The target was cell division protein ZapA from a Clostridiales bacterium.

Target sequence: MSTTVTVQVAGKSYQLSGAEEAAYFQRLADIADRRIRETALQNPSLDQEACAVATALSLADELVKAQQLANKLRHELEGLKKDQLDEA

Starting binder sequence: SSLLLRAAIAFTYEIFAEGDDDDEEEEPEIEIKPEDGDKAIAFVIATVIARENYKKNGNAGAFIKILKNLLQ

This is the structural model for those sequences.
Amino acid sequence: MSTTVTVQVAGKSYQLSGAEEAAYFQRLADIADRRIRETALQNPSLDQEACAVATALSLADELVKAQQLANKLRHELEGLKKDQLDEA
Amino acid sequence: SSLLLRAAIAFTYEIFAEGDDDDEEEEPEIEIKPEDGDKAIAFVIATVIARENYKKNGNAGAFIKILKNLLQ
């Protein structure tokens, strides 16, 4: 089932569609809007495009770091599994 | 400014595609179509989608495909 919803982010409209409930899409829009406002407050000299770019890059950085941590933990667990097998 | 946006999207695409060996994003679960918005805000939305999908499912979902579409 695919849902299409129009949301507002930074005063502009975007059509989001996918296999999610409309409330989820609205939550995504609210998060995006909040993060853009936070960047603008922290960097008041940025125009709207630069502010959006900075916001997106900050979010991507958070995602990369989360993925790196998860990969590190998975690698450590695989090493522990190998150690257990070698001892048996 | 338009150059900055394209560079930022391309940089982000390179980072996420670089960790890709043969993971296929079968289909995007979520698509973004700006009605009267611009690509900079769509880039933010795409990144939020990826981060929220990562929290929920442990992967970035359709992020790479969305970024590729924004570069066109």

All structures and effects on binding described here were computed predictions, not measurements.

## Trial 1

The binder edits were Glu31 to Thr and Val44 to Gln. Glu31 had paired backbones with target Ser17, and Val44 had nestled among target Ala32, Ile36, Ala52, Thr55 and Ala56. Predicted binding was greatly reduced, so the starting design remained the baseline. The variant could not be placed reliably, plausibly because a larger, polar amide suited that mostly nonpolar pocket poorly.

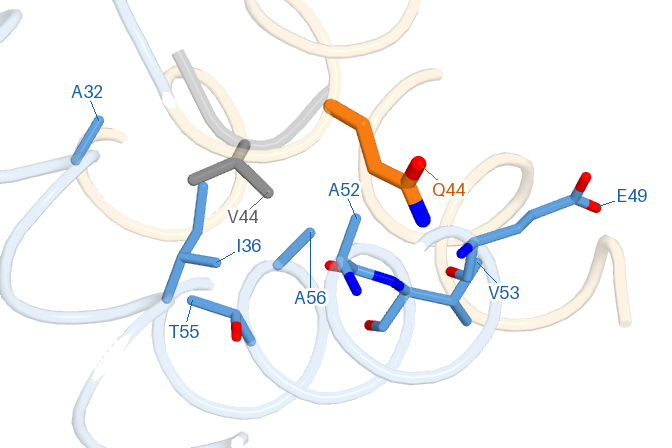
Binder Val44 to Gln near target Ala32, Ile36 and Ala56, with the old side chain gray, the new one orange and target residues blue. In every panel, a dashed line is a polar contact in that particular model; the description keeps to bonds found in a majority of the models.

## Trial 2

This trial changed binder Phe11 to Trp and Asp36 to Thr. Phe11 had grazed target Leu57, and Asp36 had hydrogen-bonded to the target's Ser13 backbone. The pair was predicted to be neutral and was dropped. The larger Trp11 reached Leu57 more fully, perhaps offsetting the hydrogen bond Thr36 lost.

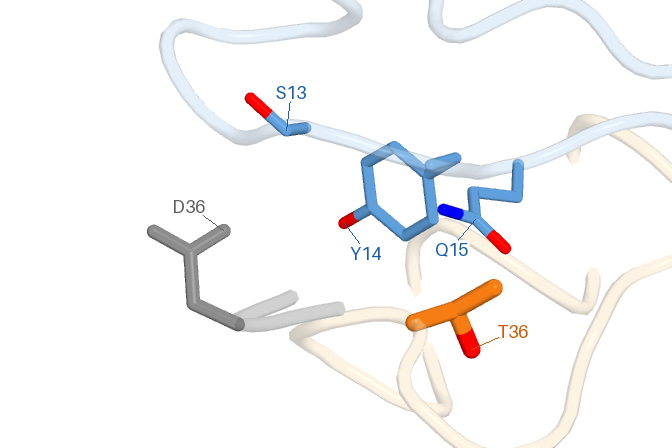
Binder Asp36 to Thr beside target Ser13, Tyr14 and Gln15.

## Trial 3

The binder edits Leu4 to Lys and Thr12 to Ala replaced light contacts, the first with target Val53, the second with target Leu57 and Ala60. The modelled interface deteriorated sharply, and neither was kept. No dependable pose emerged. Charge beside Val53 may have been unfavorable, but such marginal contacts explained little.

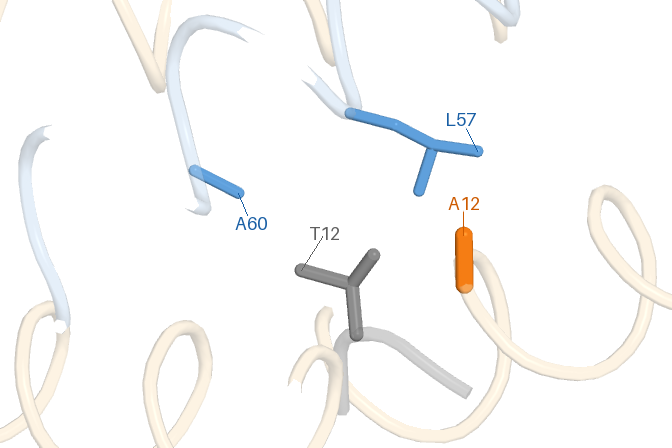
Binder Thr12 to Ala near target Leu57 and Ala60.

## Trial 4

Binder Glu29 to Asp came with Ile45 to Val. Glu29 had shared a backbone hydrogen bond with target Ala19, while Ile45 had covered target Val9, Tyr14 and Leu16. Predicted binding was essentially unchanged, and the baseline stood. Asp29 lost the bond and the shorter Val45 retained only Val9, suggesting the lost contacts were dispensable.

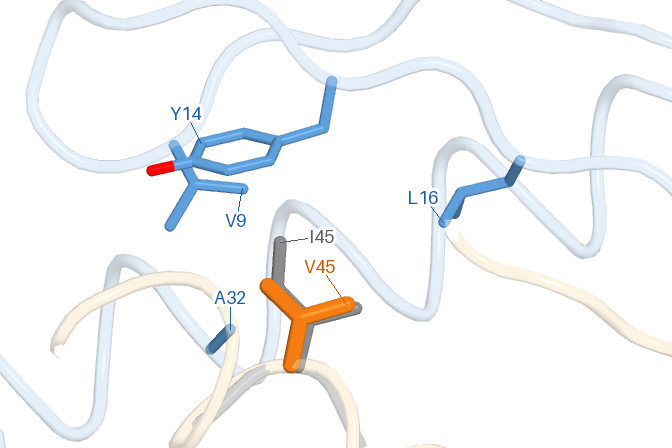
Binder Ile45 to Val near target Val9, Tyr14 and Leu16.

## Trial 5

Next came binder Glu31 to Met and Ala42 to Phe. Glu31 had paired with the target's Ser17 backbone, and Ala42 had brushed target Tyr14. The edits were predicted to be neutral and were not retained. The Ser17 bond disappeared and Phe42 still only skimmed Tyr14, so the extra hydrophobic bulk apparently found little to cover.

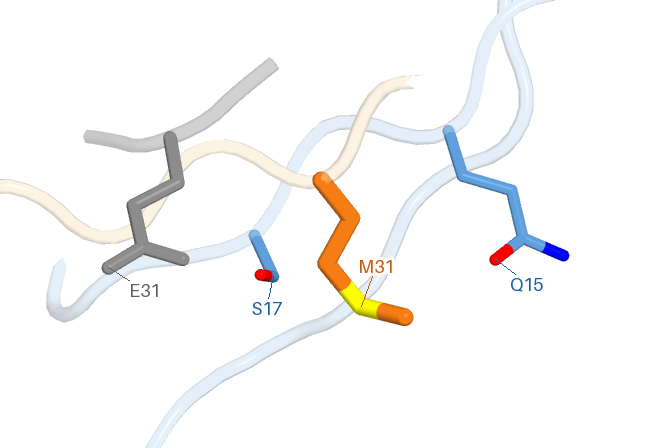
Binder Glu31 to Met beside target Gln15 and Ser17.

## Trial 6

Binder Glu35 to Leu was combined with Phe43 to Tyr. Glu35 had hydrogen-bonded to target Thr6 and the Ser13 backbone, while Phe43 had rested against target Ala56. Predicted binding was about the same, leaving the baseline in place. Leu35 traded the Thr6 bond for packing along target Ser13 through Gln15, possibly an even exchange, and Tyr43 still met Ala56.

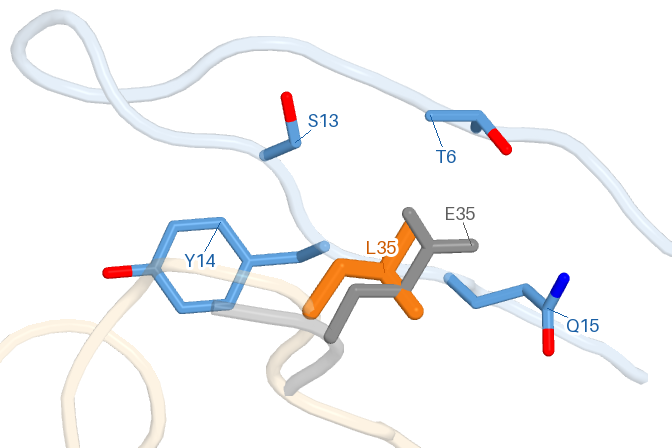
Binder Glu35 to Leu near target Thr6, Ser13, Tyr14 and Gln15.

## Trial 7

The binder edits were Ala8 to Tyr and Tyr54 to Ile. Ala8 had sat against target Leu57. Tyr54 had lain across target Leu63, Ala66 and Gln67, hydrogen-bonding to the Ala66 backbone. The pair was predicted to be strongly deleterious and was discarded. Placement became uncertain: Tyr8 may have crowded Leu57, or Ile54 may have lacked the ring's reach.

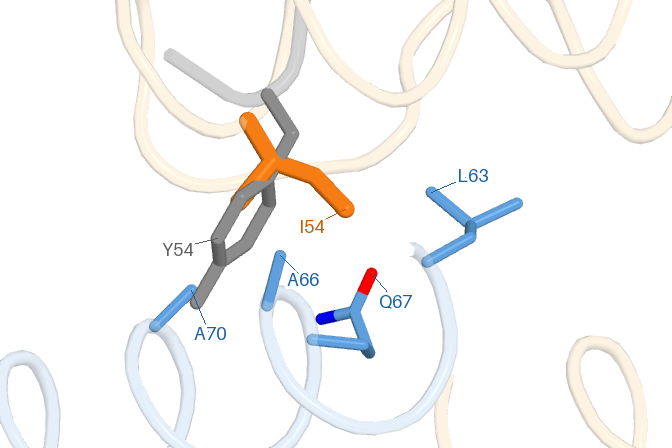
Binder Tyr54 to Ile near target Leu63, Ala66 and Gln67.

## Trial 8

This trial changed binder Arg51 to Glu and Phe63 to Pro. Arg51, though near target Arg35, had contacted target Leu59 and formed a salt bridge with target Glu62. Phe63 had touched target Leu63. Predicted binding was greatly reduced, and the baseline stayed. Glu51 faced Glu62 with like charge, and Pro63 lost steady contact. Repulsion and a proline-disturbed helix could both have contributed.

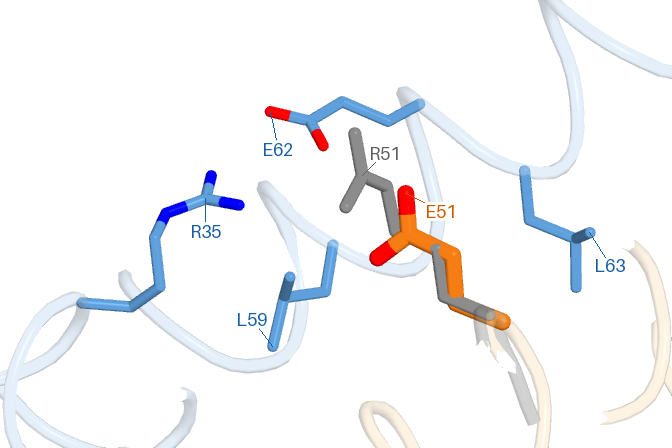
Binder Arg51 to Glu near target Arg35, Leu59 and Glu62.

## Trial 9

Binder Asp21 to Pro accompanied Phe63 to Tyr. Asp21 had made no lasting target contact, whereas Phe63 had leaned on target Leu63. The edits were predicted to strengthen binding, and both entered the baseline. Pro21 stayed off the interface and Tyr63 only grazed target Ala60, so the contacts did not explain the gain.

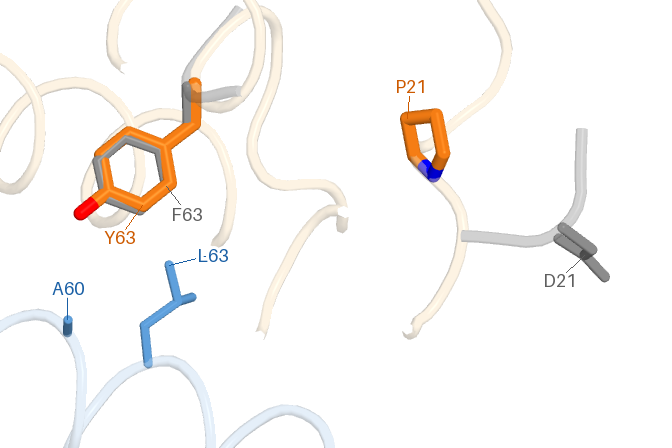
Binder Phe63 to Tyr and Asp21 to Pro, with target Ala60 and Leu63.

## Trial 10

Binder Glu29 to Gln was paired with Thr47 to Ile. Glu29 had skimmed target Ser17 and Gly18, and Thr47 had fitted against target Leu59 and Ala60. The modelled interface deteriorated greatly, and both were dropped. Gln29 remained peripheral and Ile47 kept the same partners, leaving no clear cause, although isoleucine may have been too bulky between the helices.

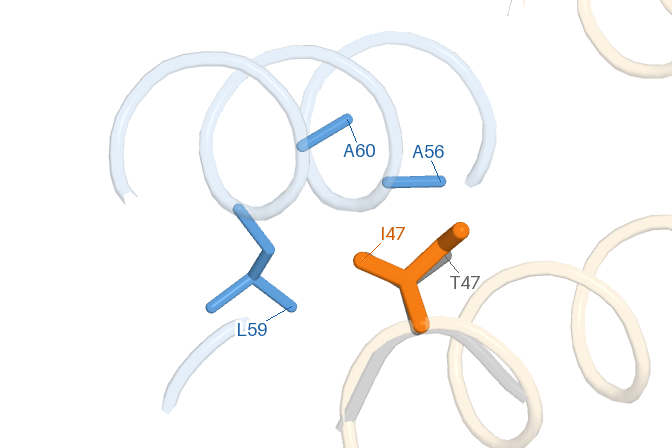
Binder Thr47 to Ile near target Ala56, Leu59 and Ala60.

## Trial 11

The binder edits were Phe16 to Met and Val48 to Thr. Phe16 had contacted target Leu63 and Val64, and Val48 had met target Leu28, Ile31 and Ala32. They were predicted to weaken binding and were not kept. Met16 exchanged Val64 for target Ala60, while Thr48 lost Leu28. Removing a ring and introducing a hydroxyl probably loosened the nonpolar packing.

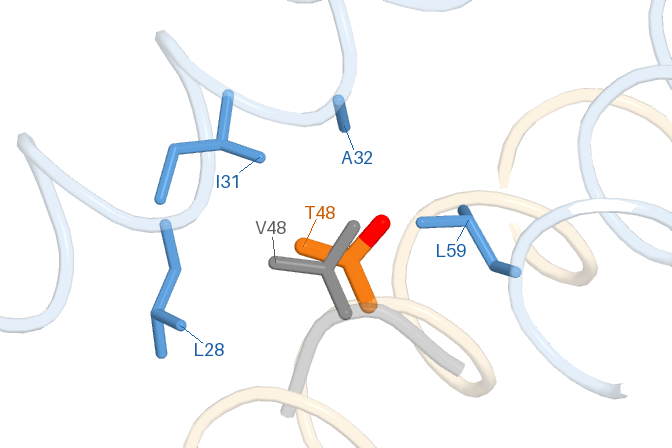
Binder Val48 to Thr near target Leu28, Ile31 and Ala32.

## Trial 12

Binder Gly19 to Leu came with Glu35 to Val. Gly19 had lacked a stable target partner, while Glu35 had touched target Ser13 and paired with its backbone. Predicted binding was improved, and both were carried forward. Leu19 reached target Val64 and Gln67, Val35 spread along target Ser13 through Gln15, and binder Asp36 and Asp38 gained hydrogen bonds to that strand. Leu35 had made similar contacts in a neutral trial, hinting at a contribution from Leu19, though neither edit was isolated.

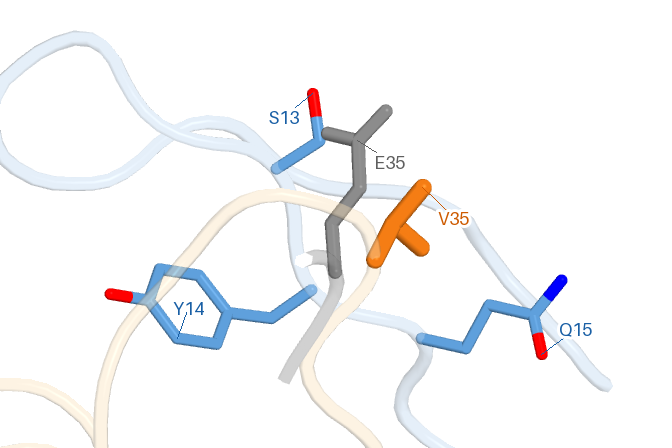
Binder Glu35 to Val beside target Ser13, Tyr14 and Gln15.

## Trial 13

This trial changed binder Lys33 to Arg and Tyr54 to Phe. Lys33 had paired backbones with target Gln15, and Tyr54 had covered target Leu63, Ala66 and Gln67. The pair was predicted to be beneficial and joined the baseline. Both positions kept their contacts. Binder Leu19 gained target Gln68 and a hydrogen bond from its backbone to target Asn71, while binder Phe16 shifted from target Val64 to Gln67, suggesting the helices had settled together differently.

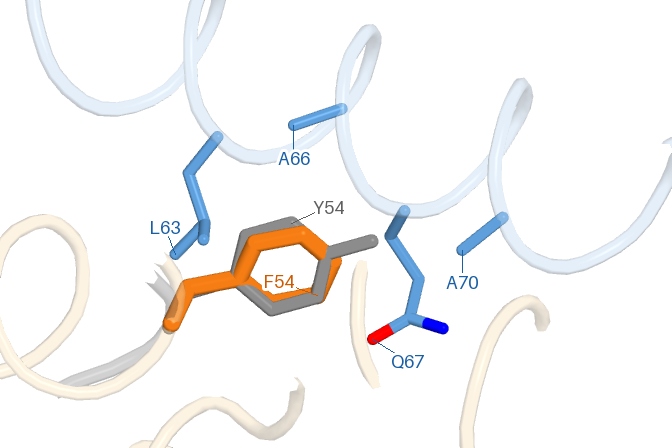
Binder Tyr54 to Phe near target Leu63, Ala66 and Gln67.

## Trial 14

Next came binder Arg33 to Gln and Asn53 to Val. Arg33 had paired with the target's Gln15 backbone, and Asn53 had brushed target Tyr24. Predicted binding was reduced, so the baseline stood. Gln33 preserved the pairing, Val53 had no consistent contact, and binder Asp20 lost target Gln67. These small shifts offered no clear explanation.

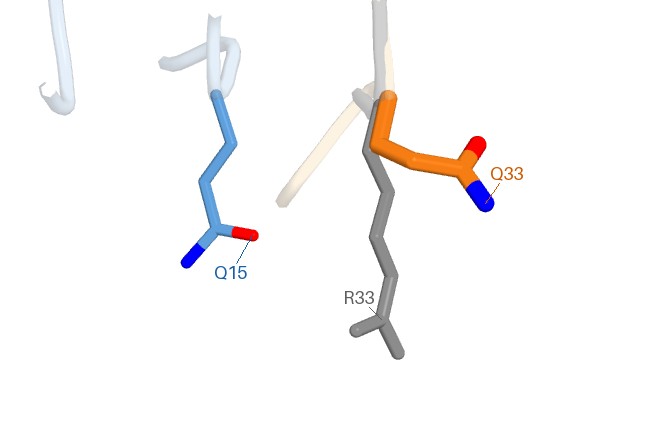
Binder Arg33 to Gln beside target Gln15.

## Trial 15

Binder Glu52 to Phe was combined with Tyr63 to Ser. Glu52 had lain against target Leu28 and Ile31, and Tyr63 by now rested on target Leu63. The edits were predicted to be deleterious and were dropped. Phe52 added target Tyr24 and Arg27, but Ser63 lost contact and binder Leu19 lost target Val64 and Gln68. Removing the ring at binder position 63 may have cost more than Phe52 added.

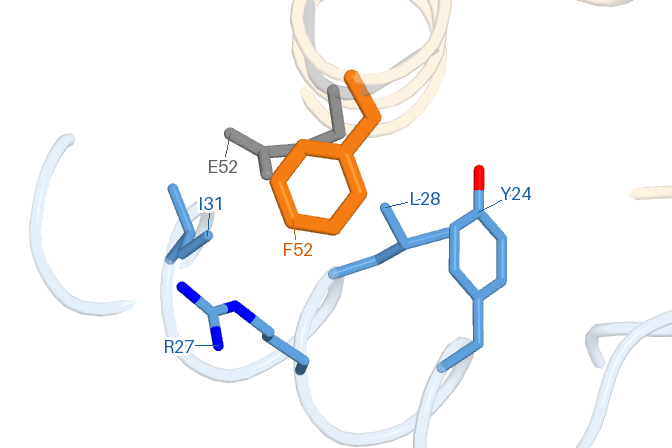
Binder Glu52 to Phe near target Tyr24, Arg27, Leu28 and Ile31.

## Trial 16

The binder edits were Val35 to Ile and Phe54 to Asn. Val35 had lined target Ser13 through Gln15, and Phe54 had spanned target Leu63, Ala66 and Gln67. The modelled interface deteriorated severely, and neither was kept. Ile35 preserved its contacts while Asn54 retained only Leu63, making loss of the broad aromatic surface the likelier cause.

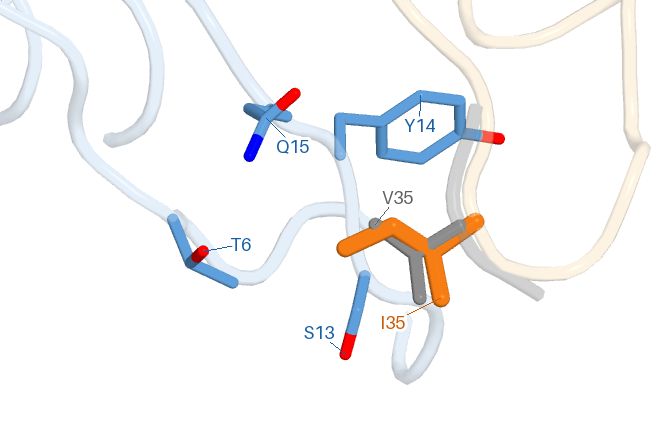
Binder Val35 to Ile beside target Ser13, Tyr14 and Gln15.

## The final design

The best design came from trial 13, with predicted binding greatly improved over the start. It carried Gly19 to Leu, Asp21 to Pro, Lys33 to Arg, Glu35 to Val, Tyr54 to Phe and Phe63 to Tyr.

Final binder sequence: SSLLLRAAIAFTYEIFAELDPDDEEEEPEIEIRPVDGDKAIAFVIATVIARENFKKNGNAGAYIKILKNLLQ

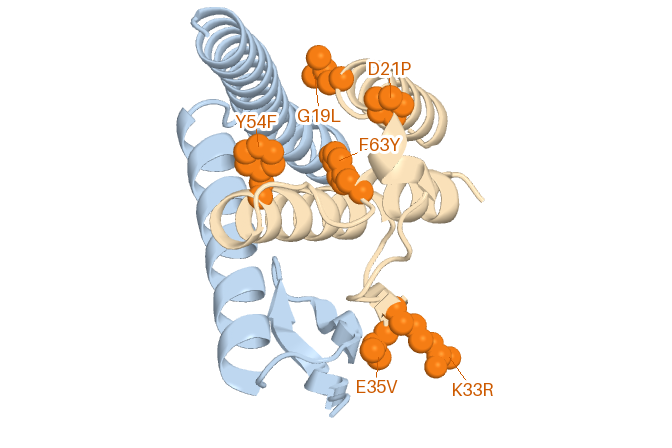
The final complex, with the target pale blue, the binder pale orange and side chains that differ from the start as orange spheres.

The predictions favored a largely nonpolar helical face, with binder Ile41, Val44, Thr47 and Val48 against the target's helices and Arg51 positively charged opposite target Glu62. Alongside it, binder residues 31, 33 and 35 paired backbones with target Ser17, Gln15 and Ser13, with Arg at 33 and nonpolar Val at 35 in the best design. Along target Leu63 through Gln68, they favored Leu at binder position 19 and aromatic rings at 16, 54 and 63.

Because edits came in pairs, single-position preferences remained inferences. On the binder, the predictions disfavored polar replacements at 44 and 48, extra bulk at 8 and 47, positive charge at 4, negative charge at 51, and loss of the rings at 16, 54 and 63.